# Mutating a nanobody against a Myxococcia acyl-CoA thioesterase

Target, an acyl-CoA thioesterase from Myxococcia: MSHSPAPSSSPVSGRVTYRGVVTQWHCDHVGHLNIAHYVSRFDEAHWAFFADLGLDAHWLRANRRGMAAVEQHLRYHREARAGDTVTIRSRLVELRSKVVVSTHEMVNDATGEVCASERITCALVDTDARKAVAFPQELLAGLHARLAQDALSP

Starting nanobody, numbered sequentially along the chain: QVQLQESGGGLVQAGGSLRLSCAASGTTVSIYTMGWYRQAPGKQREWVAGIQSDGNTYYADFVKGRFTISRDNAKNTVFLQMNSLKPEDTAVYYCNRPDADRNGRRAPWGKGTQVTVSS

The two are predicted to dock like this:
Amino acid sequence: MSHSPAPSSSPVSGRVTYRGVVTQWHCDHVGHLNIAHYVSRFDEAHWAFFADLGLDAHWLRANRRGMAAVEQHLRYHREARAGDTVTIRSRLVELRSKVVVSTHEMVNDATGEVCASERITCALVDTDARKAVAFPQELLAGLHARLAQDALSP
Amino acid sequence: QVQLQESGGGLVQAGGSLRLSCAASGTTVSIYTMGWYRQAPGKQREWVAGIQSDGNTYYADFVKGRFTISRDNAKNTVFLQMNSLKPEDTAVYYCNRPDADRNGRRAPWGKGTQVTVSS
């Protein structure tokens, strides 16, 4: 068995869905990460999160499905500067028949401070009919397990 | 003010059965995902079973068909039927609503109900 030093006792909840560096060309003239590039990093985190749920891009295309944002709430707390490394952790906080609600928290790795946070509601959509549809039966056990796991975090 | 009140625990010999109940108030069990969790001494709380709003049920791997989650919507109550109990099932059992509400608030935990399985 591999070493298992229970990182689950970490105060930060959720799974890592993005880790990267703030590059200079994504910053404004004062050296702070541009708002658009906070959003682009959250978007990358969304896709990693969907992949964790079994809703990766390949599965979605093969099944003529999409994930559509229905509602998105962002908060910006602190600047991130060129050279900073940031990590996003994502949690499933609500599961309905056709939608998931997730939270995503971007943290500056050096300071441990939250730079930005997001709560987003996404619907599973039939791309041909342009209608929300229920999550398929084969994914539901995993979705419920993830919801339960994420609800256990303090 | 969500309240969840667990009952039905007790002492039982290995191979025996117990039925746990969870009376809910301040939330409606039929429109949210509800679940059972357990915590053994010195261990972290772990998920046992869940029931979705549509009635579909899901179980942790260690359950292996021994437990059944169900609900009575009229009584706003969730149940866990536990059969073929083993000493390793000894724990305090909790129910909870893992879905956040519209405001992002989590349901508080109840006191739980002790299940003790003797060999």

All structures and binding effects below were computed, and none was tested by experiment.

## Trial 1: T33H

The model suggested that T33H left affinity far lower than in the starting nanobody, which remained the template. In CDR1, T33 had packed against target L147. The variant had no reliable pose, so contacts could not explain the loss.

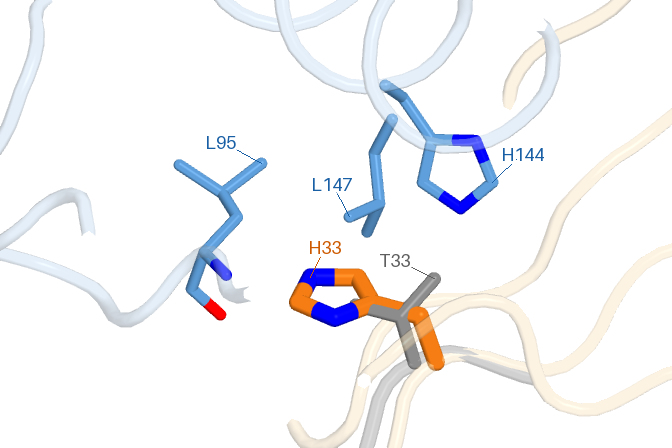
T33H, with the old side chain in gray, the new one in orange, and target L95, H144 and L147 in blue. Dashes in these pictures mark polar contacts in a single prediction; the text follows the consensus of the predictions, so the two can differ.

## Trial 2: P98I and R106K

The P98I/R106K variant was predicted to be a far weaker binder than the template. In CDR3, P98 had rested on target L147, while R106 had hydrogen-bonded to the target backbone at D150, A151 and S153. No dependable complex emerged, and neither mutation could be blamed alone.

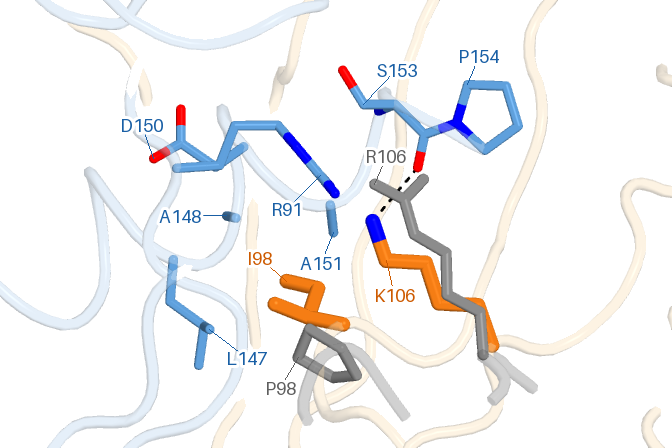
P98I and R106K with target R91, L147, D150, A151 and S153.

## Trial 3: T33P

Carrying T33P, the binder was severely impaired in predicted binding and could not be placed with confidence. Proline restricts the backbone and lacks an amide hydrogen, so it may have distorted the segment that held T33 against target L147.

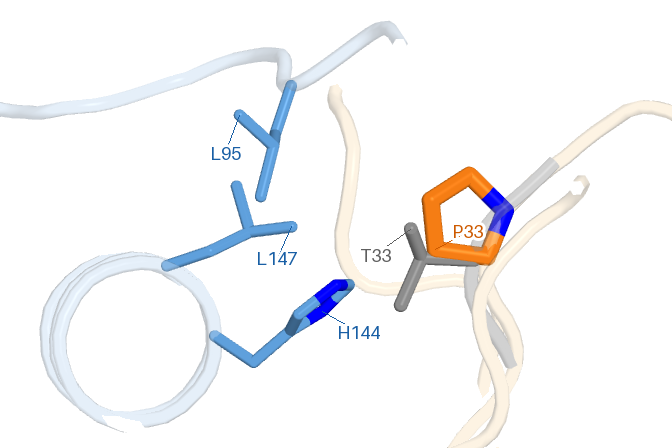
T33P laid onto the earlier pose, beside target L95, H144 and L147.

## Trial 4: D99N

With D99N, the modeled complex appeared far less stable than the template's, and its geometry was uncertain. In CDR3, D99 had contacted target E94 and hydrogen-bonded to the backbone of target L95. Asparagine is similar in size but neutral, which suggested that the carboxylate mattered.

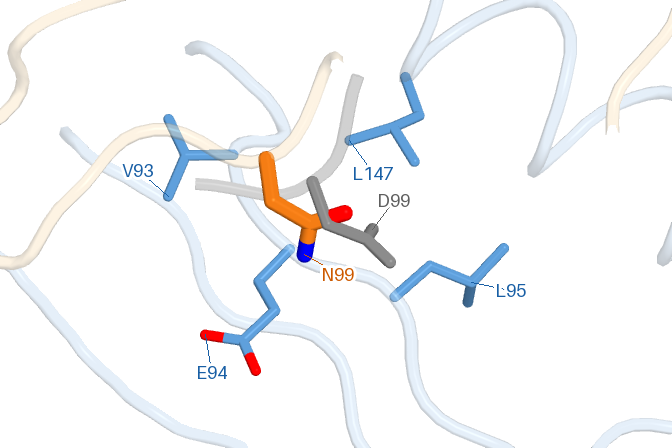
D99N beside target V93, E94, L95 and L147.

## Trial 5: Y58W and G104T

With Y58W and G104T in place, predicted engagement of the target was far worse than by the template. Y58 in CDR2 had lain against target helix residues L140, A141 and H144, whereas G104 in CDR3 only grazed target R119. No trustworthy pose resulted, and the two effects could not be separated.

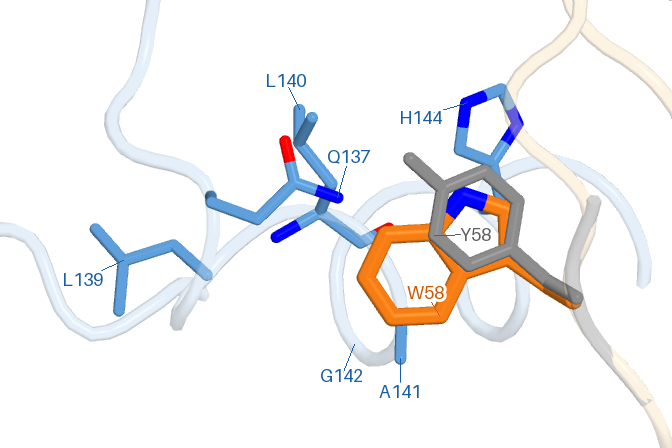
Y58W laid onto the earlier pose, near target L140, A141 and H144.

## Trial 6: D99I

The model suggested that D99I left affinity far lower than before. No convincing pose was found. Isoleucine's side chain cannot replace the hydrogen bond to target L95, and together with D99N this pointed to a need for the carboxylate.

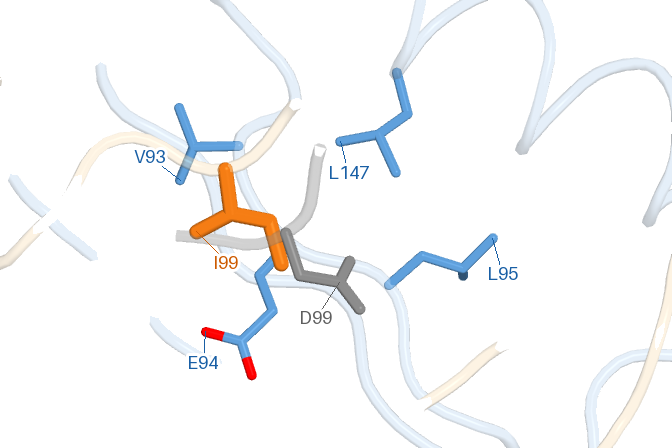
D99I beside target V93, E94, L95 and L147.

## Trial 7: D101G

The D101G variant was computed to be a much weaker binder than the template, with no settled pose. D101 in CDR3 had only brushed target R119, so direct contacts did not explain this. Glycine may have loosened the loop.

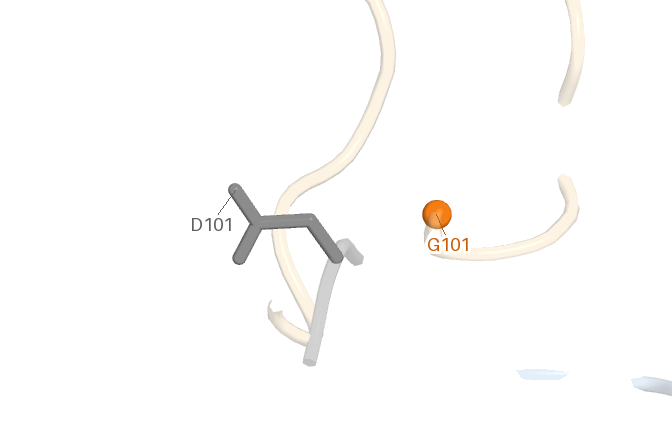
D101G, with no target residue near enough to draw.

## Trial 8: P98L

Carrying P98L, the binder was improved in predicted binding and became the template. Proline had packed against target L147 alone, while leucine also reached A148 and A151 on that helix. Framework Y37 gained a hydrogen bond to the backbone of target A148, although binder Q52 lost its packing on target H144 and binder R106 its bond to target A151. Broader nonpolar coverage of the helix probably outweighed these losses.

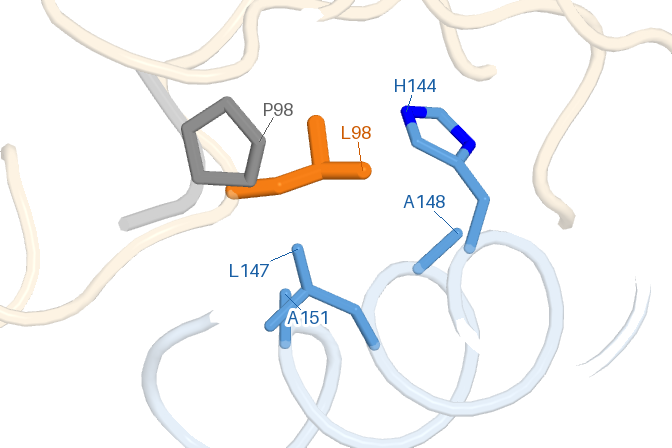
P98L against target H144, L147, A148 and A151.

## Trial 9: I31N and Q52Y

With I31N and Q52Y, the modeled complex appeared less stable than the template's. In CDR1, N31 lost isoleucine's faint contact with target R96. In CDR2, Q52 had skimmed target L95 and H144, whereas Y52 packed against target L95, R96 and S97, and the pose shifted. The shift may have cost more than the new contacts supplied, but neither mutation was isolated.

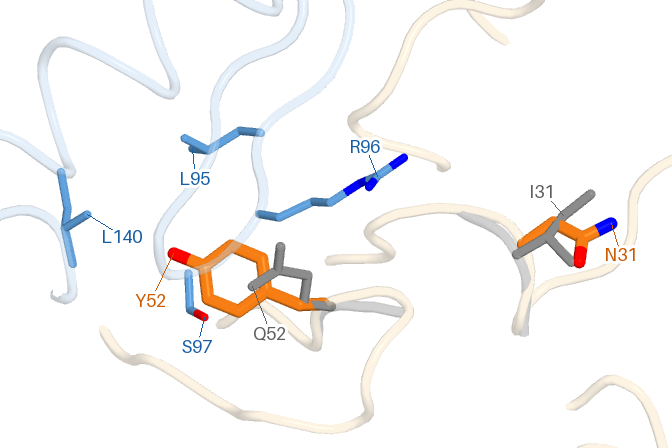
I31N and Q52Y, with the old binder laid onto the new pose, near target L95, R96, S97 and L140.

## Trial 10: L98V and G104D

With L98V and G104D in place, the target was engaged far worse in the model, and no reliable pose remained. Valine may have been too short to cover target L147, A148 and A151 as leucine had. Alternatively, CDR3 may have needed the flexibility of G104, which scarcely met target R119.

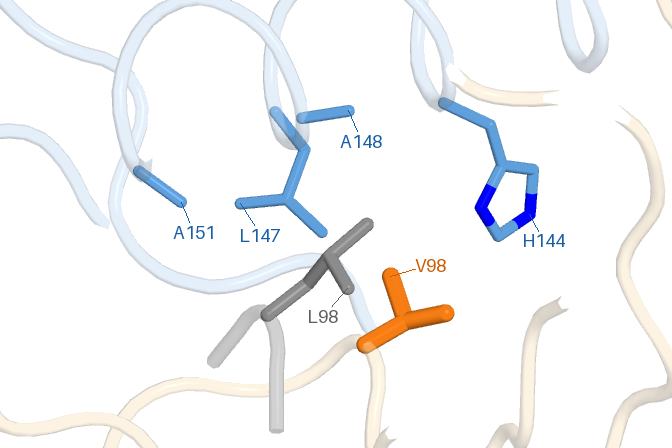
L98V beside target H144, L147, A148 and A151.

## Trial 11: R106V

The model suggested that R106V left affinity far below the template's, with the pose unresolved. Despite the like charge of nearby target R91, R106 had hydrogen-bonded to the backbone of target D150 and packed against target A151 and P154. Valine presumably lacked the reach and hydrogen-bond donors to substitute.

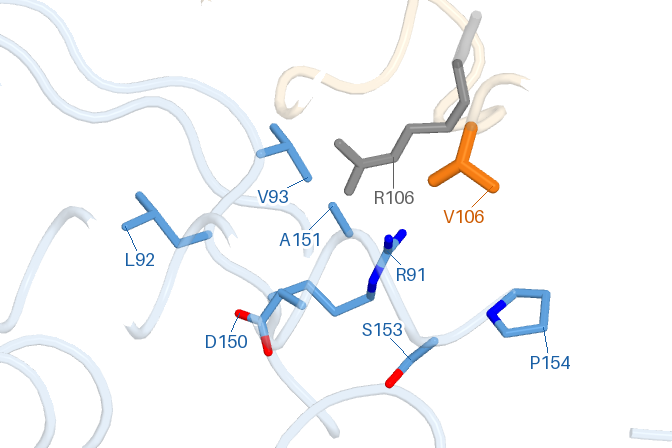
R106V near target R91, D150, A151 and P154.

## Trial 12: T33I and A100H

The T33I/A100H variant was predicted to be a stronger binder than the template and replaced it. I33 kept threonine's contact with target L147 and added target L95 and H144, spanning strand and helix. In CDR3, H100 retained alanine's backbone-to-backbone hydrogen bond with target V93, packed against that residue and hydrogen-bonded to target R119. Binder L98 lost its packing on target A151. This trial alone could not divide the credit.

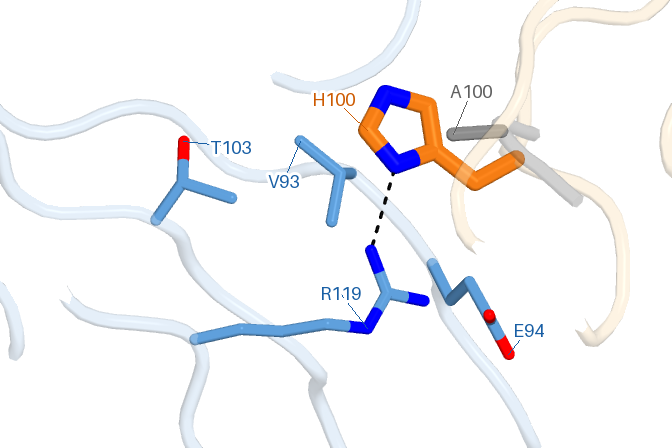
A100H with target V93, E94, T103 and R119.

## Trial 13: H100A

Carrying the reversion H100A, the binder was impaired in predicted binding. The backbone bond to target V93 survived, but packing on V93 and the bond to target R119 disappeared, as did a bond from binder R106 to target S153. Histidine therefore seemed to contribute in its own right, and it was kept.

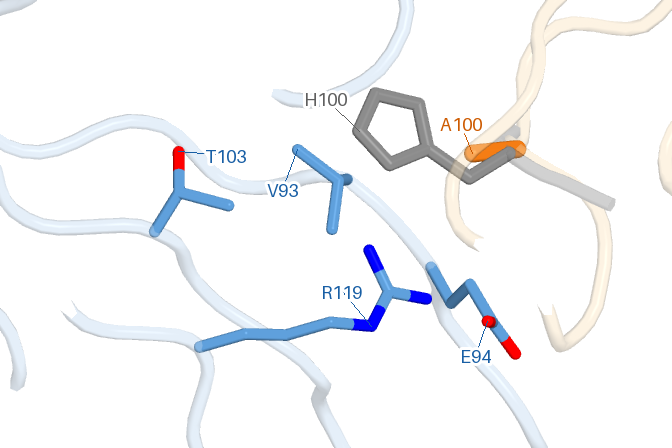
H100A with target V93, E94, T103 and R119.

## Trial 14: H100I

With H100I, the modeled complex appeared about as stable as before, and the template stood. Isoleucine preserved the backbone bond and packing with target V93 but made no bond to target R119. Set beside alanine, this suggested that covering V93 was the useful feature.

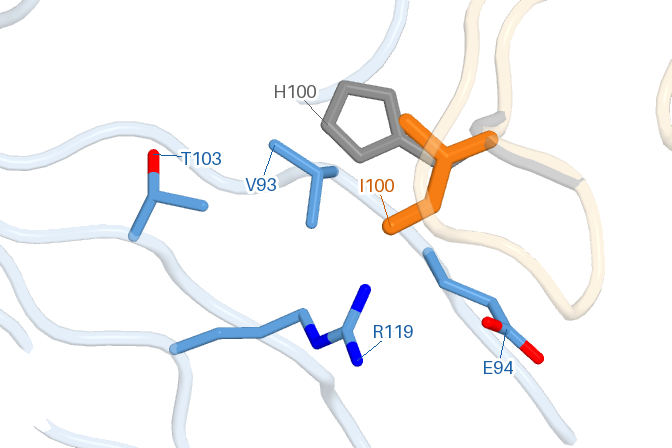
H100I with target V93, E94, T103 and R119.

## Trial 15: Q52G

With Q52G in place, predicted engagement of the target was better than by the template, and the mutation was carried forward. In that template, Q52 had both packed against and hydrogen-bonded to target H144, while glycine made no lasting contact. The contacts did not explain the gain, though relief of crowding was one possibility.

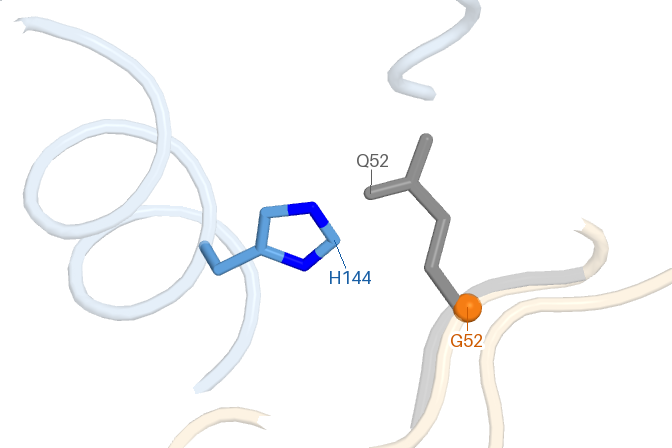
Q52G beside target H144.

## Trial 16: I33H

The model suggested that I33H left affinity higher than before, and this variant became the template. Histidine kept the packing on target L95, H144 and L147 and added a hydrogen bond to the L95 backbone. Binder D99 regained its own bond to that backbone and binder L98 reached target H144, while framework W47 lost contact with target A145.

The same histidine had fared far worse in trial 1. Its value apparently depended on one or more of P98L, A100H and Q52G, perhaps because they made room for the ring or steadied the pose.

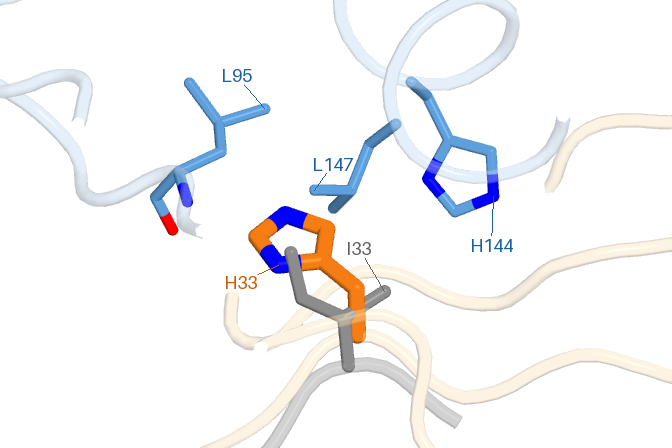
I33H with target L95, H144 and L147.

## Trial 17: H100M

The H100M variant was essentially no different from the template in predicted binding and was not adopted. Methionine gave up histidine's contacts with target R119 but kept the packing and backbone bond with target V93, again suggesting that V93 mattered more.

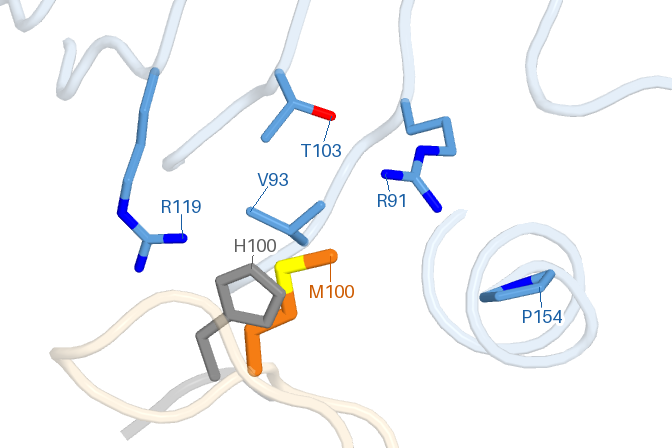
H100M near target R91, V93, T103 and R119.

## Trial 18: G50P

Carrying G50P, the binder was about unchanged in predicted binding, and the template was retained. In CDR2, proline packed against target H144, which glycine had hardly reached. Binder H33 gained a hydrogen bond to H144, and binder W47 gained contacts with target A145 and Q149. However, binder H33 and L98 both lost their packing on H144, so the changes may have canceled out.

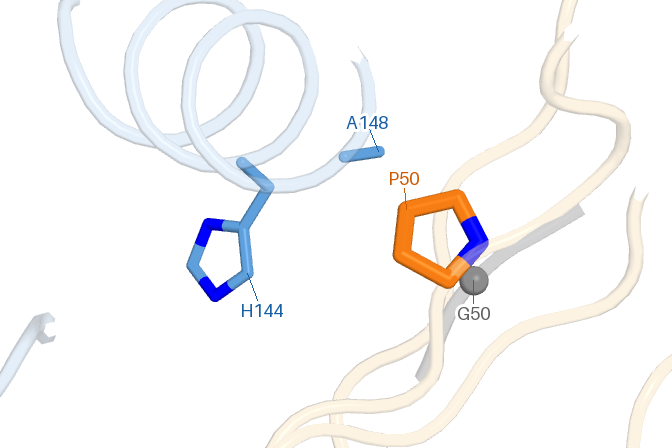
G50P beside target H144 and A148.

## The final design

The best design came from trial 16. It carried T33H, Q52G, P98L and A100H relative to the start, had a confidently modeled interface, and was predicted to bind far better.

Final sequence: QVQLQESGGGLVQAGGSLRLSCAASGTTVSIYHMGWYRQAPGKQREWVAGIGSDGNTYYADFVKGRFTISRDNAKNTVFLQMNSLKPEDTAVYYCNRLDHDRNGRRAPWGKGTQVTVSS

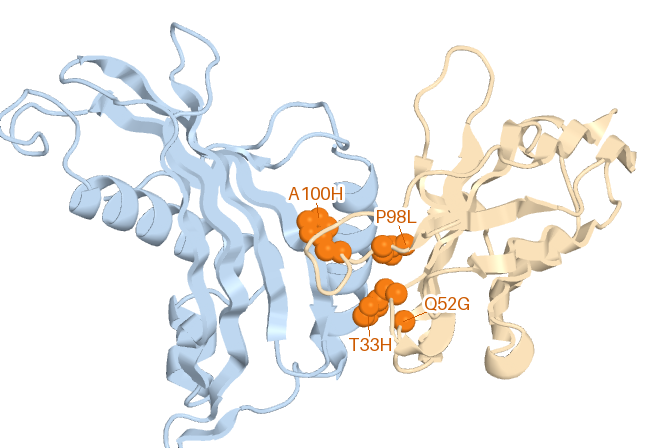
The final complex, with the target in pale blue, the binder in pale orange and the side chains changed from the start as orange spheres.

## What this target wants from a binder

The predictions favored a binder that gripped both the target helix from L140 to L152 and the target strand from V93 to L95. On the helix, they favored leucine at binder position 98, alongside aromatic packing from binder Y37, W47, Y58 and W109, with binder R45 against target L152. On the strand, they favored aspartate at binder position 99 and a side chain at 100 large enough to cover target V93, with histidine, isoleucine and methionine performing alike. Binder H33 bridged the two surfaces, but was favored only in the design already carrying L98, H100 and G52. Binder R106 supplied a long hydrogen-bond donor at the helix end.

The predictions disfavored proline at binder position 33, asparagine or isoleucine at 99, alanine at 100, glycine at 101 and valine at 106. The pairs P98I/R106K, Y58W/G104T, I31N/Q52Y and L98V/G104D were also disfavored, although their individual mutations were never tried alone.